The target is an HTH hxlR-type domain-containing protein from Pseudomonadota, a member of a family of helix-turn-helix DNA-binding proteins.

Target sequence: MLRENGEEDPEDCRALSEILGRIGDRWTILIVGALNGEPMRFNQIRRTMDGISQRMLTLTLRGLERDGLVTRTQYPTNPPSVEYALTARGRLLLVPLTALAQWAQEHRVEIELSRQIFDERSEVDVKTPVSFADHRFHRISHIGN

The starting design is a 63-residue minibinder: PSAEILKEILESSKSPEEAFERLKKAFEGNFYEVQLLAIKHGIDSKMLRKAIFLFLKYVLMGN

Predicted structure:
Amino acid sequence: MLRENGEEDPEDCRALSEILGRIGDRWTILIVGALNGEPMRFNQIRRTMDGISQRMLTLTLRGLERDGLVTRTQYPTNPPSVEYALTARGRLLLVPLTALAQWAQEHRVEIELSRQIFDERSEVDVKTPVSFADHRFHRISHIGN
Amino acid sequence: PSAEILKEILESSKSPEEAFERLKKAFEGNFYEVQLLAIKHGIDSKMLRKAIFLFLKYVLMGN
């Protein structure tokens, strides 16, 4: 947020960078998506996300609460119950997150192919070093088995 | 795909899983488009919200 005189506060730039770094995490995307449907208790959230550790879920929820994207409400029931819910700002975030997920889905196969080509080239380079000062074709040893 | 198709799927589906599969077919898997169309036409329901979450799970968890 800008100061009254229009100058950017360096603390605001760092805070924004931290938020942007967090929202690319798959657990953040999934937690926001789950809470958009309804308020949920900790163990309800964990059960919808096979493979998330209790520690990872705790840290992610704390970050979302700190950023004002999630609220944590303790109800005076017996025993006490705690629910997590999206704030209005958290619900708005789901739009760009869905776009990112859609982009990843549409490009997954091409990205996986690119990674495979890169990994195969890197493995060949390790086994058959090539001089980068030579512009001619370099001999590459055939892989026996 | 139209807002009328989106509304019909959401209103006639008996579960979020059914809605997700029908939306995936009707919109060729483009759930960002589904979300934008819903916003444009003021469509918001638990059925839609849960279907969007199932899309995110499908993409990010392989389910």

The site is mostly helical. One stretch of the target runs from Arg26 to Gly37 and another from Arg91 to Gln105, with Thr48 and the loop residues Glu38, Met49 and Asp50 also taking part. The binder meets this surface with helices 3 and 4 and the loop leading into helix 3. All complexes here are computed models, and the binding outcomes drawn from them are predictions, not measurements. Each variant is built on the best design so far, called the baseline, and compared with it.

## Variant 1: Y32L

Predicted binding to the target improves under Y32L. In binder helix 3, Tyr32 rests against the target's Ala99 and Gln102. Leucine keeps the Ala99 contact and hydrogen bonds to Gln102 through its backbone. Nearby, binder Gln35 now reaches target Leu94 and binder Leu36 reaches Val95, although binder Leu60 lets go of Arg26. The smaller side chain may let helix 3 settle more closely onto this nonpolar patch. Y32L is carried forward.

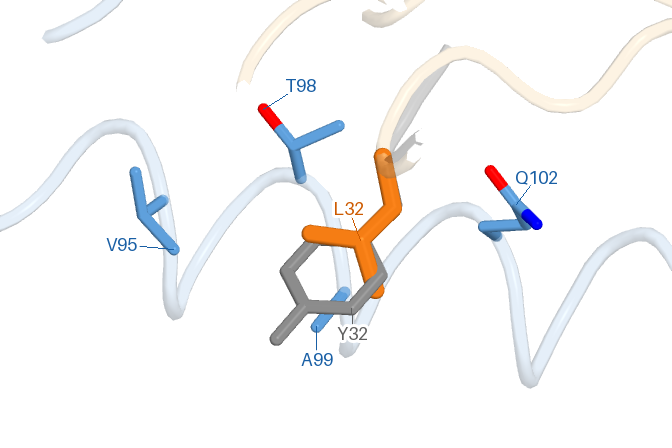
Y32L, with the old side chain in gray, the new one in orange, and target Val95, Thr98, Ala99 and Gln102 in blue. Throughout, dashed lines are the polar contacts of just the one model drawn; the text follows the consensus of the predictions, so the two can differ.

## Variant 2: L32D, V59I, L60R

Swap in L32D, V59I and L60R and the design ends up a far weaker predicted binder. No reliable complex emerges, so the new contacts are unknown. In the baseline, binder Leu32 meets target Ala99, Val59 meets Ala101 and Gln105, and Leu60 meets Ile29 and Leu30. Placing charges against the leucines' nonpolar partners is a plausible cost. The baseline stays.

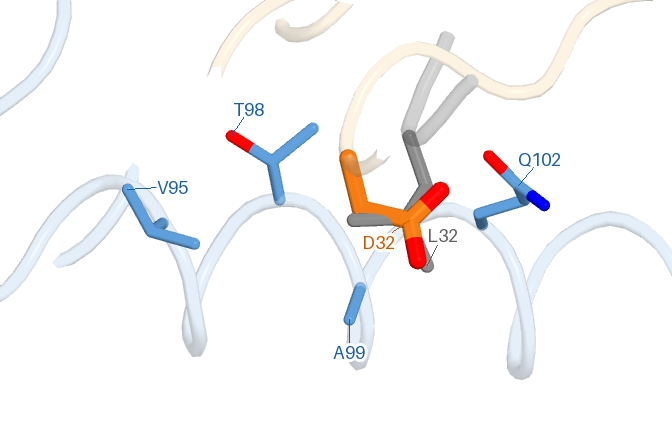
L32D beside target Val95, Thr98, Ala99 and Gln102.

## Variant 3: R49S, F53Q, L56Q

R49S, F53Q and L56Q together are expected to weaken the complex greatly. All lie in binder helix 4, where Arg49 hydrogen bonds to the backbone of target Asn36, Phe53 covers Leu30, Gly33, Ala34 and Thr48, and Leu56 touches Ile29. The variant cannot be placed with confidence. Serine is probably too short for arginine's role, and polar glutamines are likely poor replacements for hydrophobic side chains. None is kept.

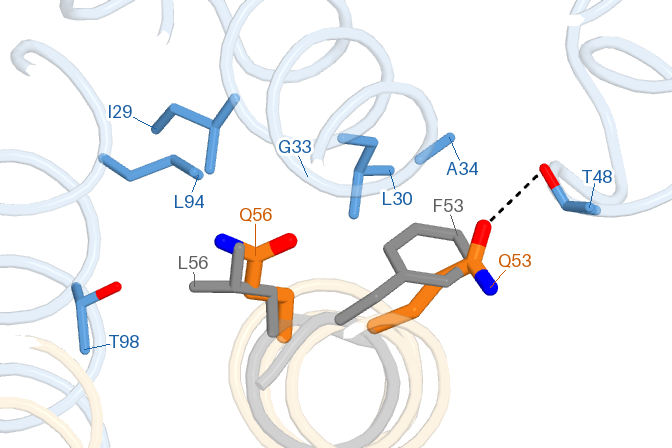
L56Q and F53Q with target Ile29, Leu30, Gly33, Ala34, Thr48, Leu94 and Thr98.

## Variant 4: Q35N, V59S, L60V

With Q35N, V59S and L60V, predicted binding moves downward. Binder Asn35 keeps the hydrogen bond to target Thr98 but loses glutamine's contacts with Leu94 and Val95. Binder Ser59 still meets Ala101 and Gln105, and Val60 adds Arg26 to Ile29 and Leu30, while binder Met61 loses Met49. All three side chains shrink, which may leave the interface less well filled. The baseline stays.

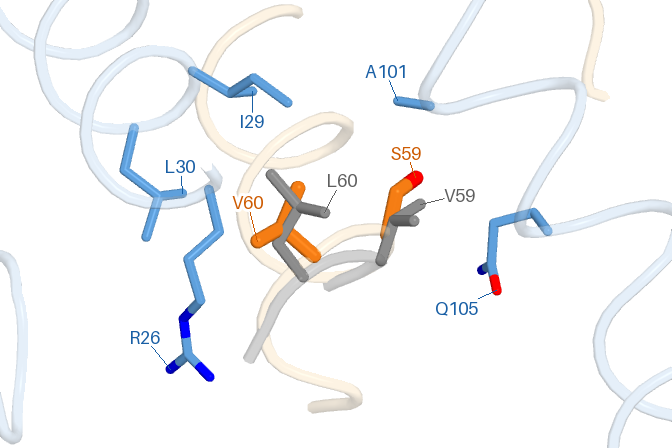
L60V and V59S with target Arg26, Ile29, Leu30, Ala101 and Gln105.

## Variant 5: F31T, R49F, L60K

Modelled binding under F31T, R49F and L60K is severely impaired, with no dependable placement of the binder. Binder Phe31 bonds to target Gln102 through its backbone, which threonine could also do. However, Phe49 cannot supply arginine's hydrogen bond to target Asn36, and Lys60 would bring a charge to target Ile29 and Leu30. Either could contribute, and the set is dropped.

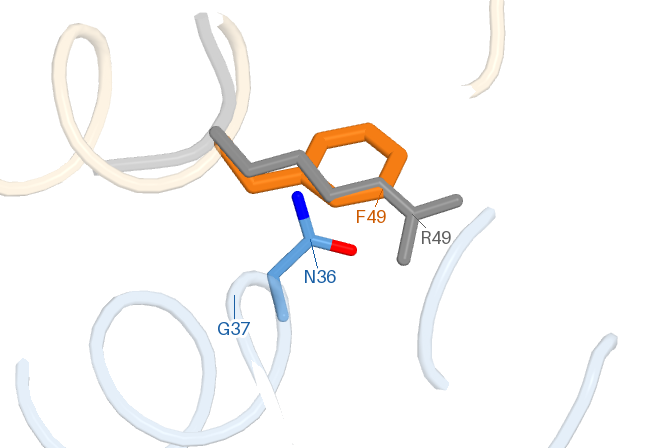
R49F beside target Asn36 and Gly37.

## Variant 6: I5T, Y58E, N63Q

Swap in I5T, Y58E and N63Q and the design ends up a stronger predicted binder. Position 5, in binder helix 1, has no stable target contact before or after. In helix 4, Tyr58 lies against target Gln105 and hydrogen bonds to it, whereas Glu58 only grazes it. The binder's terminal Gln63 gains a faint contact with Asp50. These contacts do not explain the gain, and no one substitution can be credited. All three are carried forward.

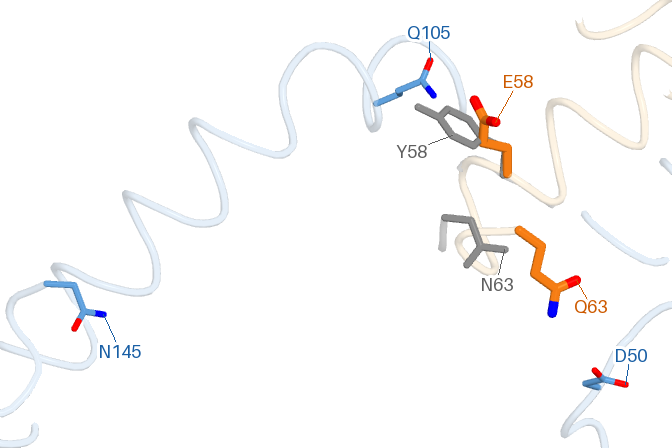
Y58E and N63Q with target Asp50, Gln105 and Asn145.

## Variant 7: E58N

E58N is expected to leave the strength of the complex about unchanged. Binder Asn58 turns a glancing contact with target Gln105 into a hydrogen bond, and binder Lys57 picks up Leu30. Such a bond may gain little because both partners could otherwise bond to water. The baseline keeps Glu58.

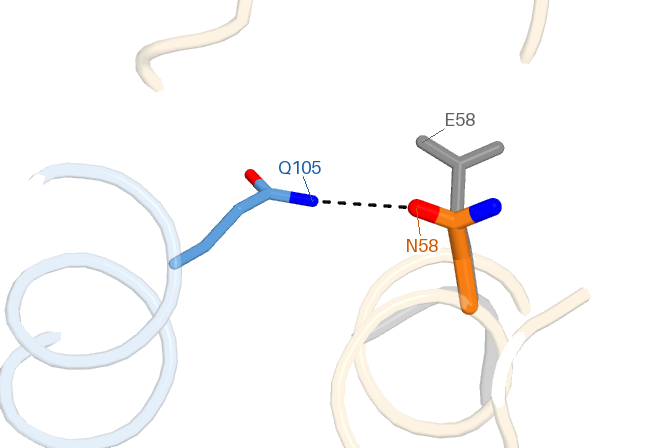
E58N beside target Gln105.

## Variant 8: V59I

With V59I, predicted binding shows no clear movement. Both side chains sit against target Ala101 and Gln105. Elsewhere, binder Gln35 gains packing with Thr98 while binder Phe55 loses Ala101, so the extra methyl group seems to be accommodated without net benefit. Val59 stays.

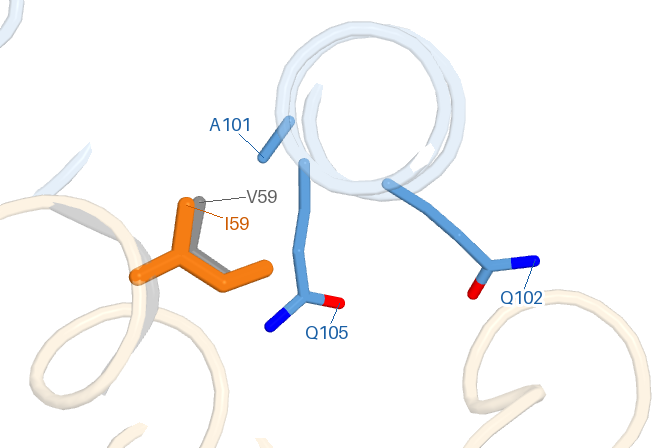
V59I with target Ala101, Gln102 and Gln105.

## Variant 9: N30Y, F31W, R49Y

Predicted binding is impaired under N30Y, F31W and R49Y. In the binder's loop, Tyr30 touches target Gln102 without asparagine's hydrogen bond, while Trp31 retains the backbone bond to it. Binder Tyr49 stays on Asn36 and Gly37 and removes a positive charge near target Arg91, but gives up the bond to Asn36. Helix 3 also loses packing with Leu94 and Val95. These losses appear to outweigh new contacts from binder Gln35 to Thr98 and Phe53 to Met49. The baseline stays.

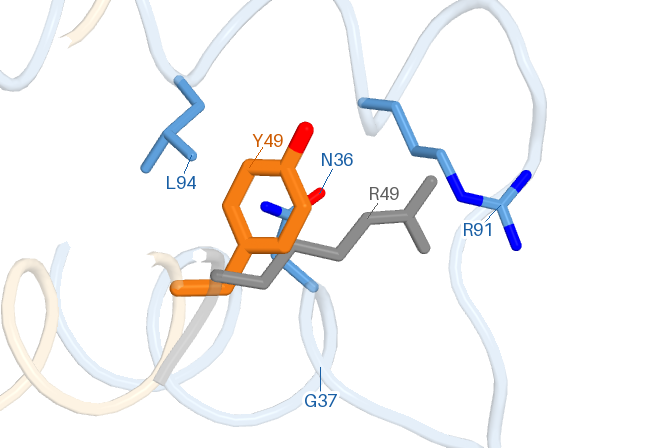
R49Y with target Asn36, Gly37, Arg91 and Leu94.

## Variant 10: F31Q, L60H, Q63E

Swap in F31Q, L60H and Q63E and the design is predicted to bind more weakly. Binder Gln31 adds a contact with target Thr98, Gln35 shifts its packing from Leu94 to Thr98, and Glu63 loses the light touch on Asp50. Binder His60 keeps Leu30 and hydrogen bonds to the backbone of Arg26, but leaves Ile29. The polar bond may be a poor trade for hydrophobic contact, though it is not tested alone. None is kept.

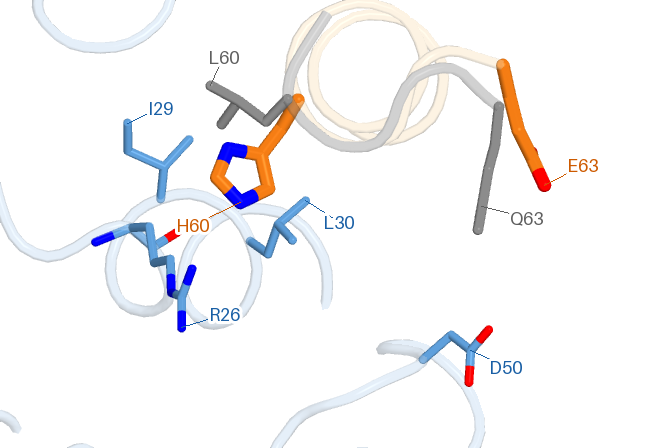
L60H and Q63E with target Arg26, Ile29, Leu30 and Asp50.

## Variant 11: F31S, L36Q, L60A

F31S, L36Q and L60A are expected to weaken the complex sharply. Binder Ser31 preserves the backbone bond to target Gln102, but Gln36 only skims Val95, where leucine sat firmly, and Ala60 reaches Leu30 but no longer Ile29. Binder Phe55 also comes away from Thr98, Ala101 and Gln102. Thinner hydrophobic contact on both helices is the likely cause. The baseline stays.

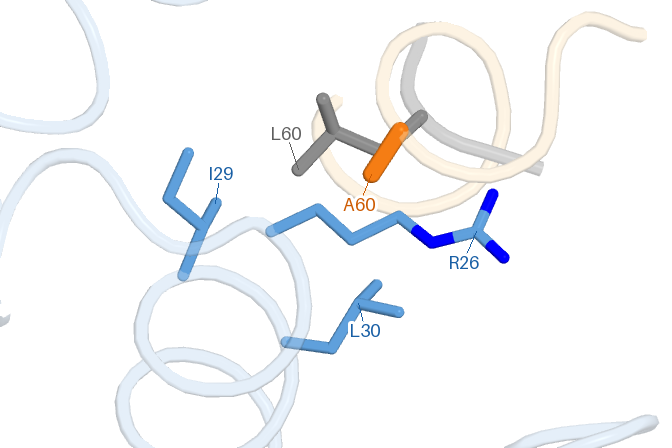
L60A beside target Arg26, Ile29 and Leu30.

## Variant 12: F53I, E58Y, M61Q

With F53I, E58Y and M61Q, predicted binding falls steeply, and no trustworthy bound arrangement is found. Earlier baselines tolerate tyrosine at binder position 58, so suspicion falls on the other two substitutions. They remove the ring covering target Leu30, Gly33, Ala34 and Thr48, and the methionine lying against Leu30, Met49 and Asp50. The set is dropped.

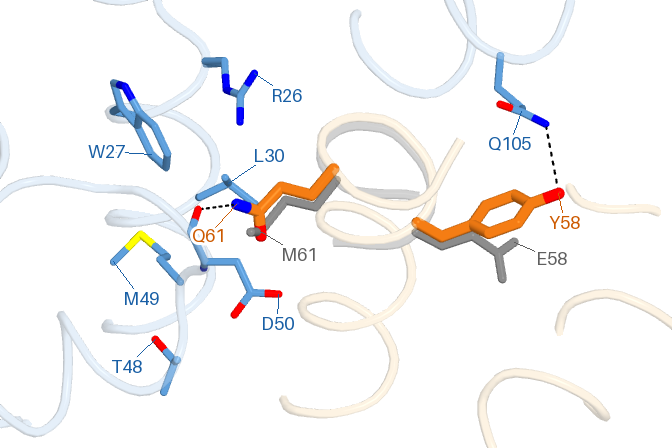
M61Q and E58Y with target residues including Leu30, Met49, Asp50 and Gln105.

## Variant 13: L32I, F55L, K57M

Computed binding under L32I, F55L and K57M is greatly impaired. Binder Ile32 keeps target Ala99 but loses the backbone bond to Gln102. Leu55 retains Gln102 without the ring's reach to Thr98 and Ala101, and Met57 trades a hydrogen bond to the Thr48 backbone for contact with Leu30. Elsewhere, binder Gly29 replaces Asn30 in bonding to Gln102, and binder Met61 shifts from Met49 to Trp27. Several losses probably add up, and the baseline stays.

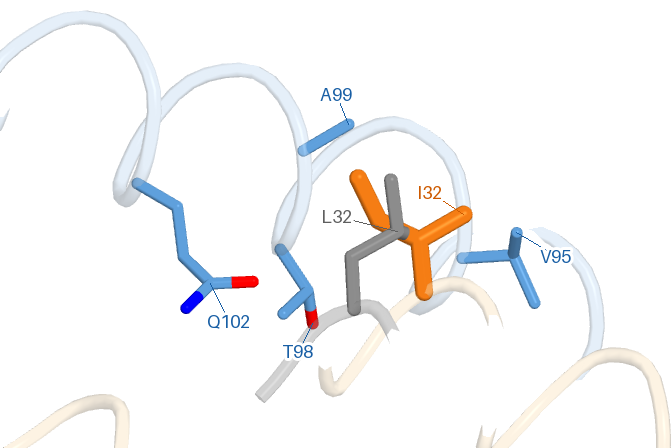
L32I with target Val95, Thr98, Ala99 and Gln102.

## Variant 14: F53L

Swap in F53L and the design ends up a weaker predicted binder. Leucine still covers target Gly33 and Ala34 but falls short of Leu30 and Thr48, and a new contact between binder Leu60 and Arg26 does not compensate. This single substitution suggests that hydrophobicity is not enough here: the small glycine and alanine leave a surface that suits a broad, flat ring. Phe53 stays.

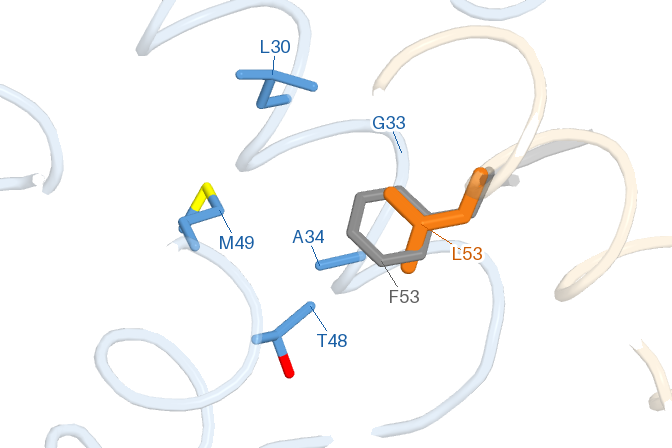
F53L with target Leu30, Gly33, Ala34, Thr48 and Met49.

## Variant 15: I39V

I39V is expected to leave the complex about as strong as before. Either residue in binder helix 3 only brushes target Val95, so trimming a methyl group probably removes little from the interface. Binder Gln35 gains packing with Thr98, to no evident effect. Ile39 stays.

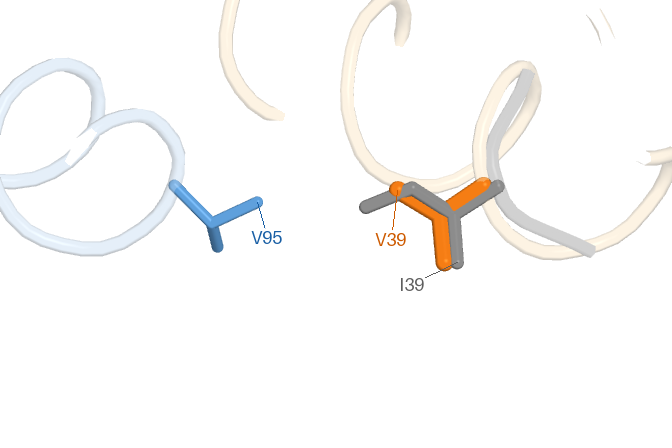
I39V beside target Val95.

## Variant 16: L32F

With L32F, predicted binding moves downward. The ring lies on target Ala99 and Gln102, as the original tyrosine does, and the backbone bond to Gln102 disappears. Binder Gln35 loses Leu94, Leu36 loses Val95, and Lys57 loses its bond to Thr48. Both aromatics fare worse than leucine, which points to ring bulk, more than tyrosine's hydroxyl, as the obstacle. Leu32 stays.

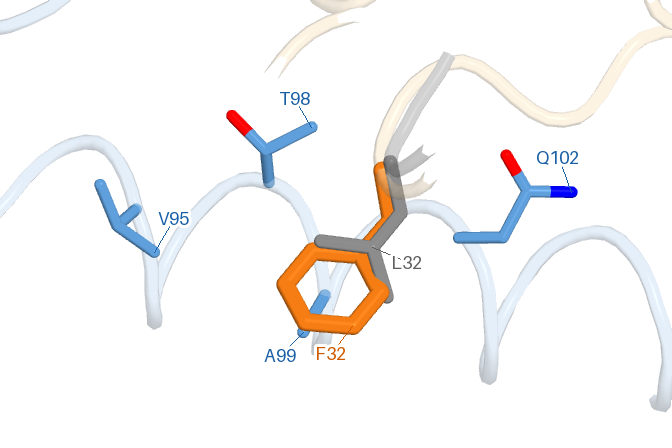
L32F with target Val95, Thr98, Ala99 and Gln102.

## Variant 17: L56F

Predicted binding improves under L56F. In binder helix 4, Leu56 touches only target Ile29. Phenylalanine keeps that contact and extends to Gly33, Leu94, Leu97, Thr98 and Ala101, bridging the two main helical stretches of the site. The ring appears to fill a largely nonpolar pocket that leucine leaves partly empty. L56F is carried forward.

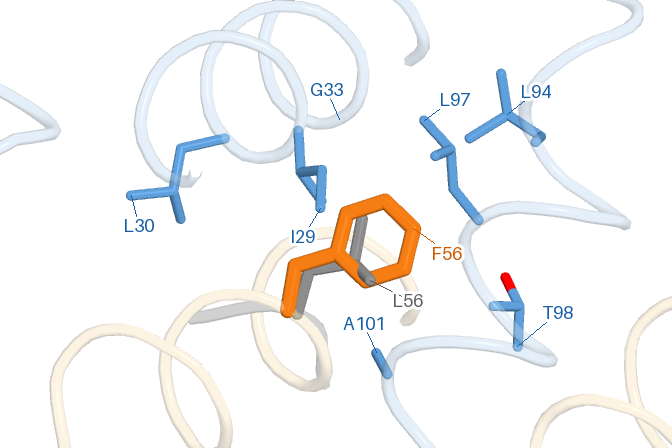
L56F among target Ile29, Leu30, Gly33, Leu94, Leu97, Thr98 and Ala101.

## Variant 18: E21R

Swap in E21R and the design is predicted to bind much like the baseline. Position 21, in binder helix 2, makes no lasting target contact with either side chain, which is probably why reversing its charge matters little. Glu21 stays.

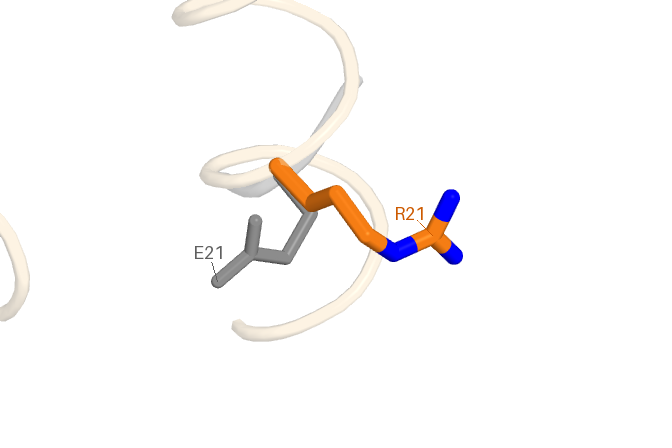
E21R, with no target residue near enough to be drawn.

## The final design

The best design is variant 17, which carries I5T, Y32L, L56F, Y58E and N63Q. It is predicted to bind far better than the starting design, and its interface is modelled with confidence.

Final sequence: PSAETLKEILESSKSPEEAFERLKKAFEGNFLEVQLLAIKHGIDSKMLRKAIFLFFKEVLMGQ

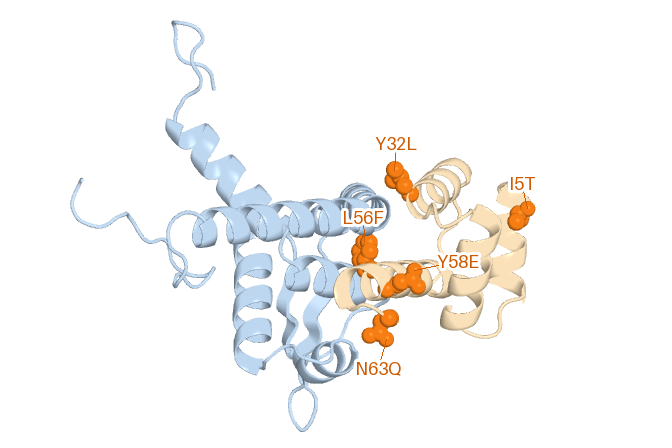
The whole final complex, with the target in pale blue, the binder in pale orange and side chains that differ from the start as orange spheres.

## What this target wants

The predictions favor a hydrophobic face on binder helix 4, built around two aromatic rings. Phe53 lies over target Gly33 and Ala34, and Phe56 spans from Ile29 to the helix bearing Leu94 and Ala101. At both positions, single substitutions favor phenylalanine over leucine. Binder Phe55, Leu60, Met61 and a valine or isoleucine at position 59 extend this face, although the first three are only ever changed in combinations.

On binder helix 3, the preference is reversed: leucine is favored over an aromatic at position 32, with Gln35 and Leu36 reaching target Leu94 and Val95. Hydrogen bonds surround the modelled core, from binder Asn30 and the backbone of residues 31 and 32 to target Gln102, from Gln35 to Thr98, and from Arg49 and Lys57 to the backbones of Asn36 and Thr48. Binder Lys46 adds a salt bridge to target Glu38.

The predictions disfavor combinations that shrink the binder's hydrophobic interface residues or make them polar or charged, even when a new hydrogen bond appears. They are largely indifferent to the single substitutions tried at the binder's peripheral positions 39 and 58 and its remote position 21.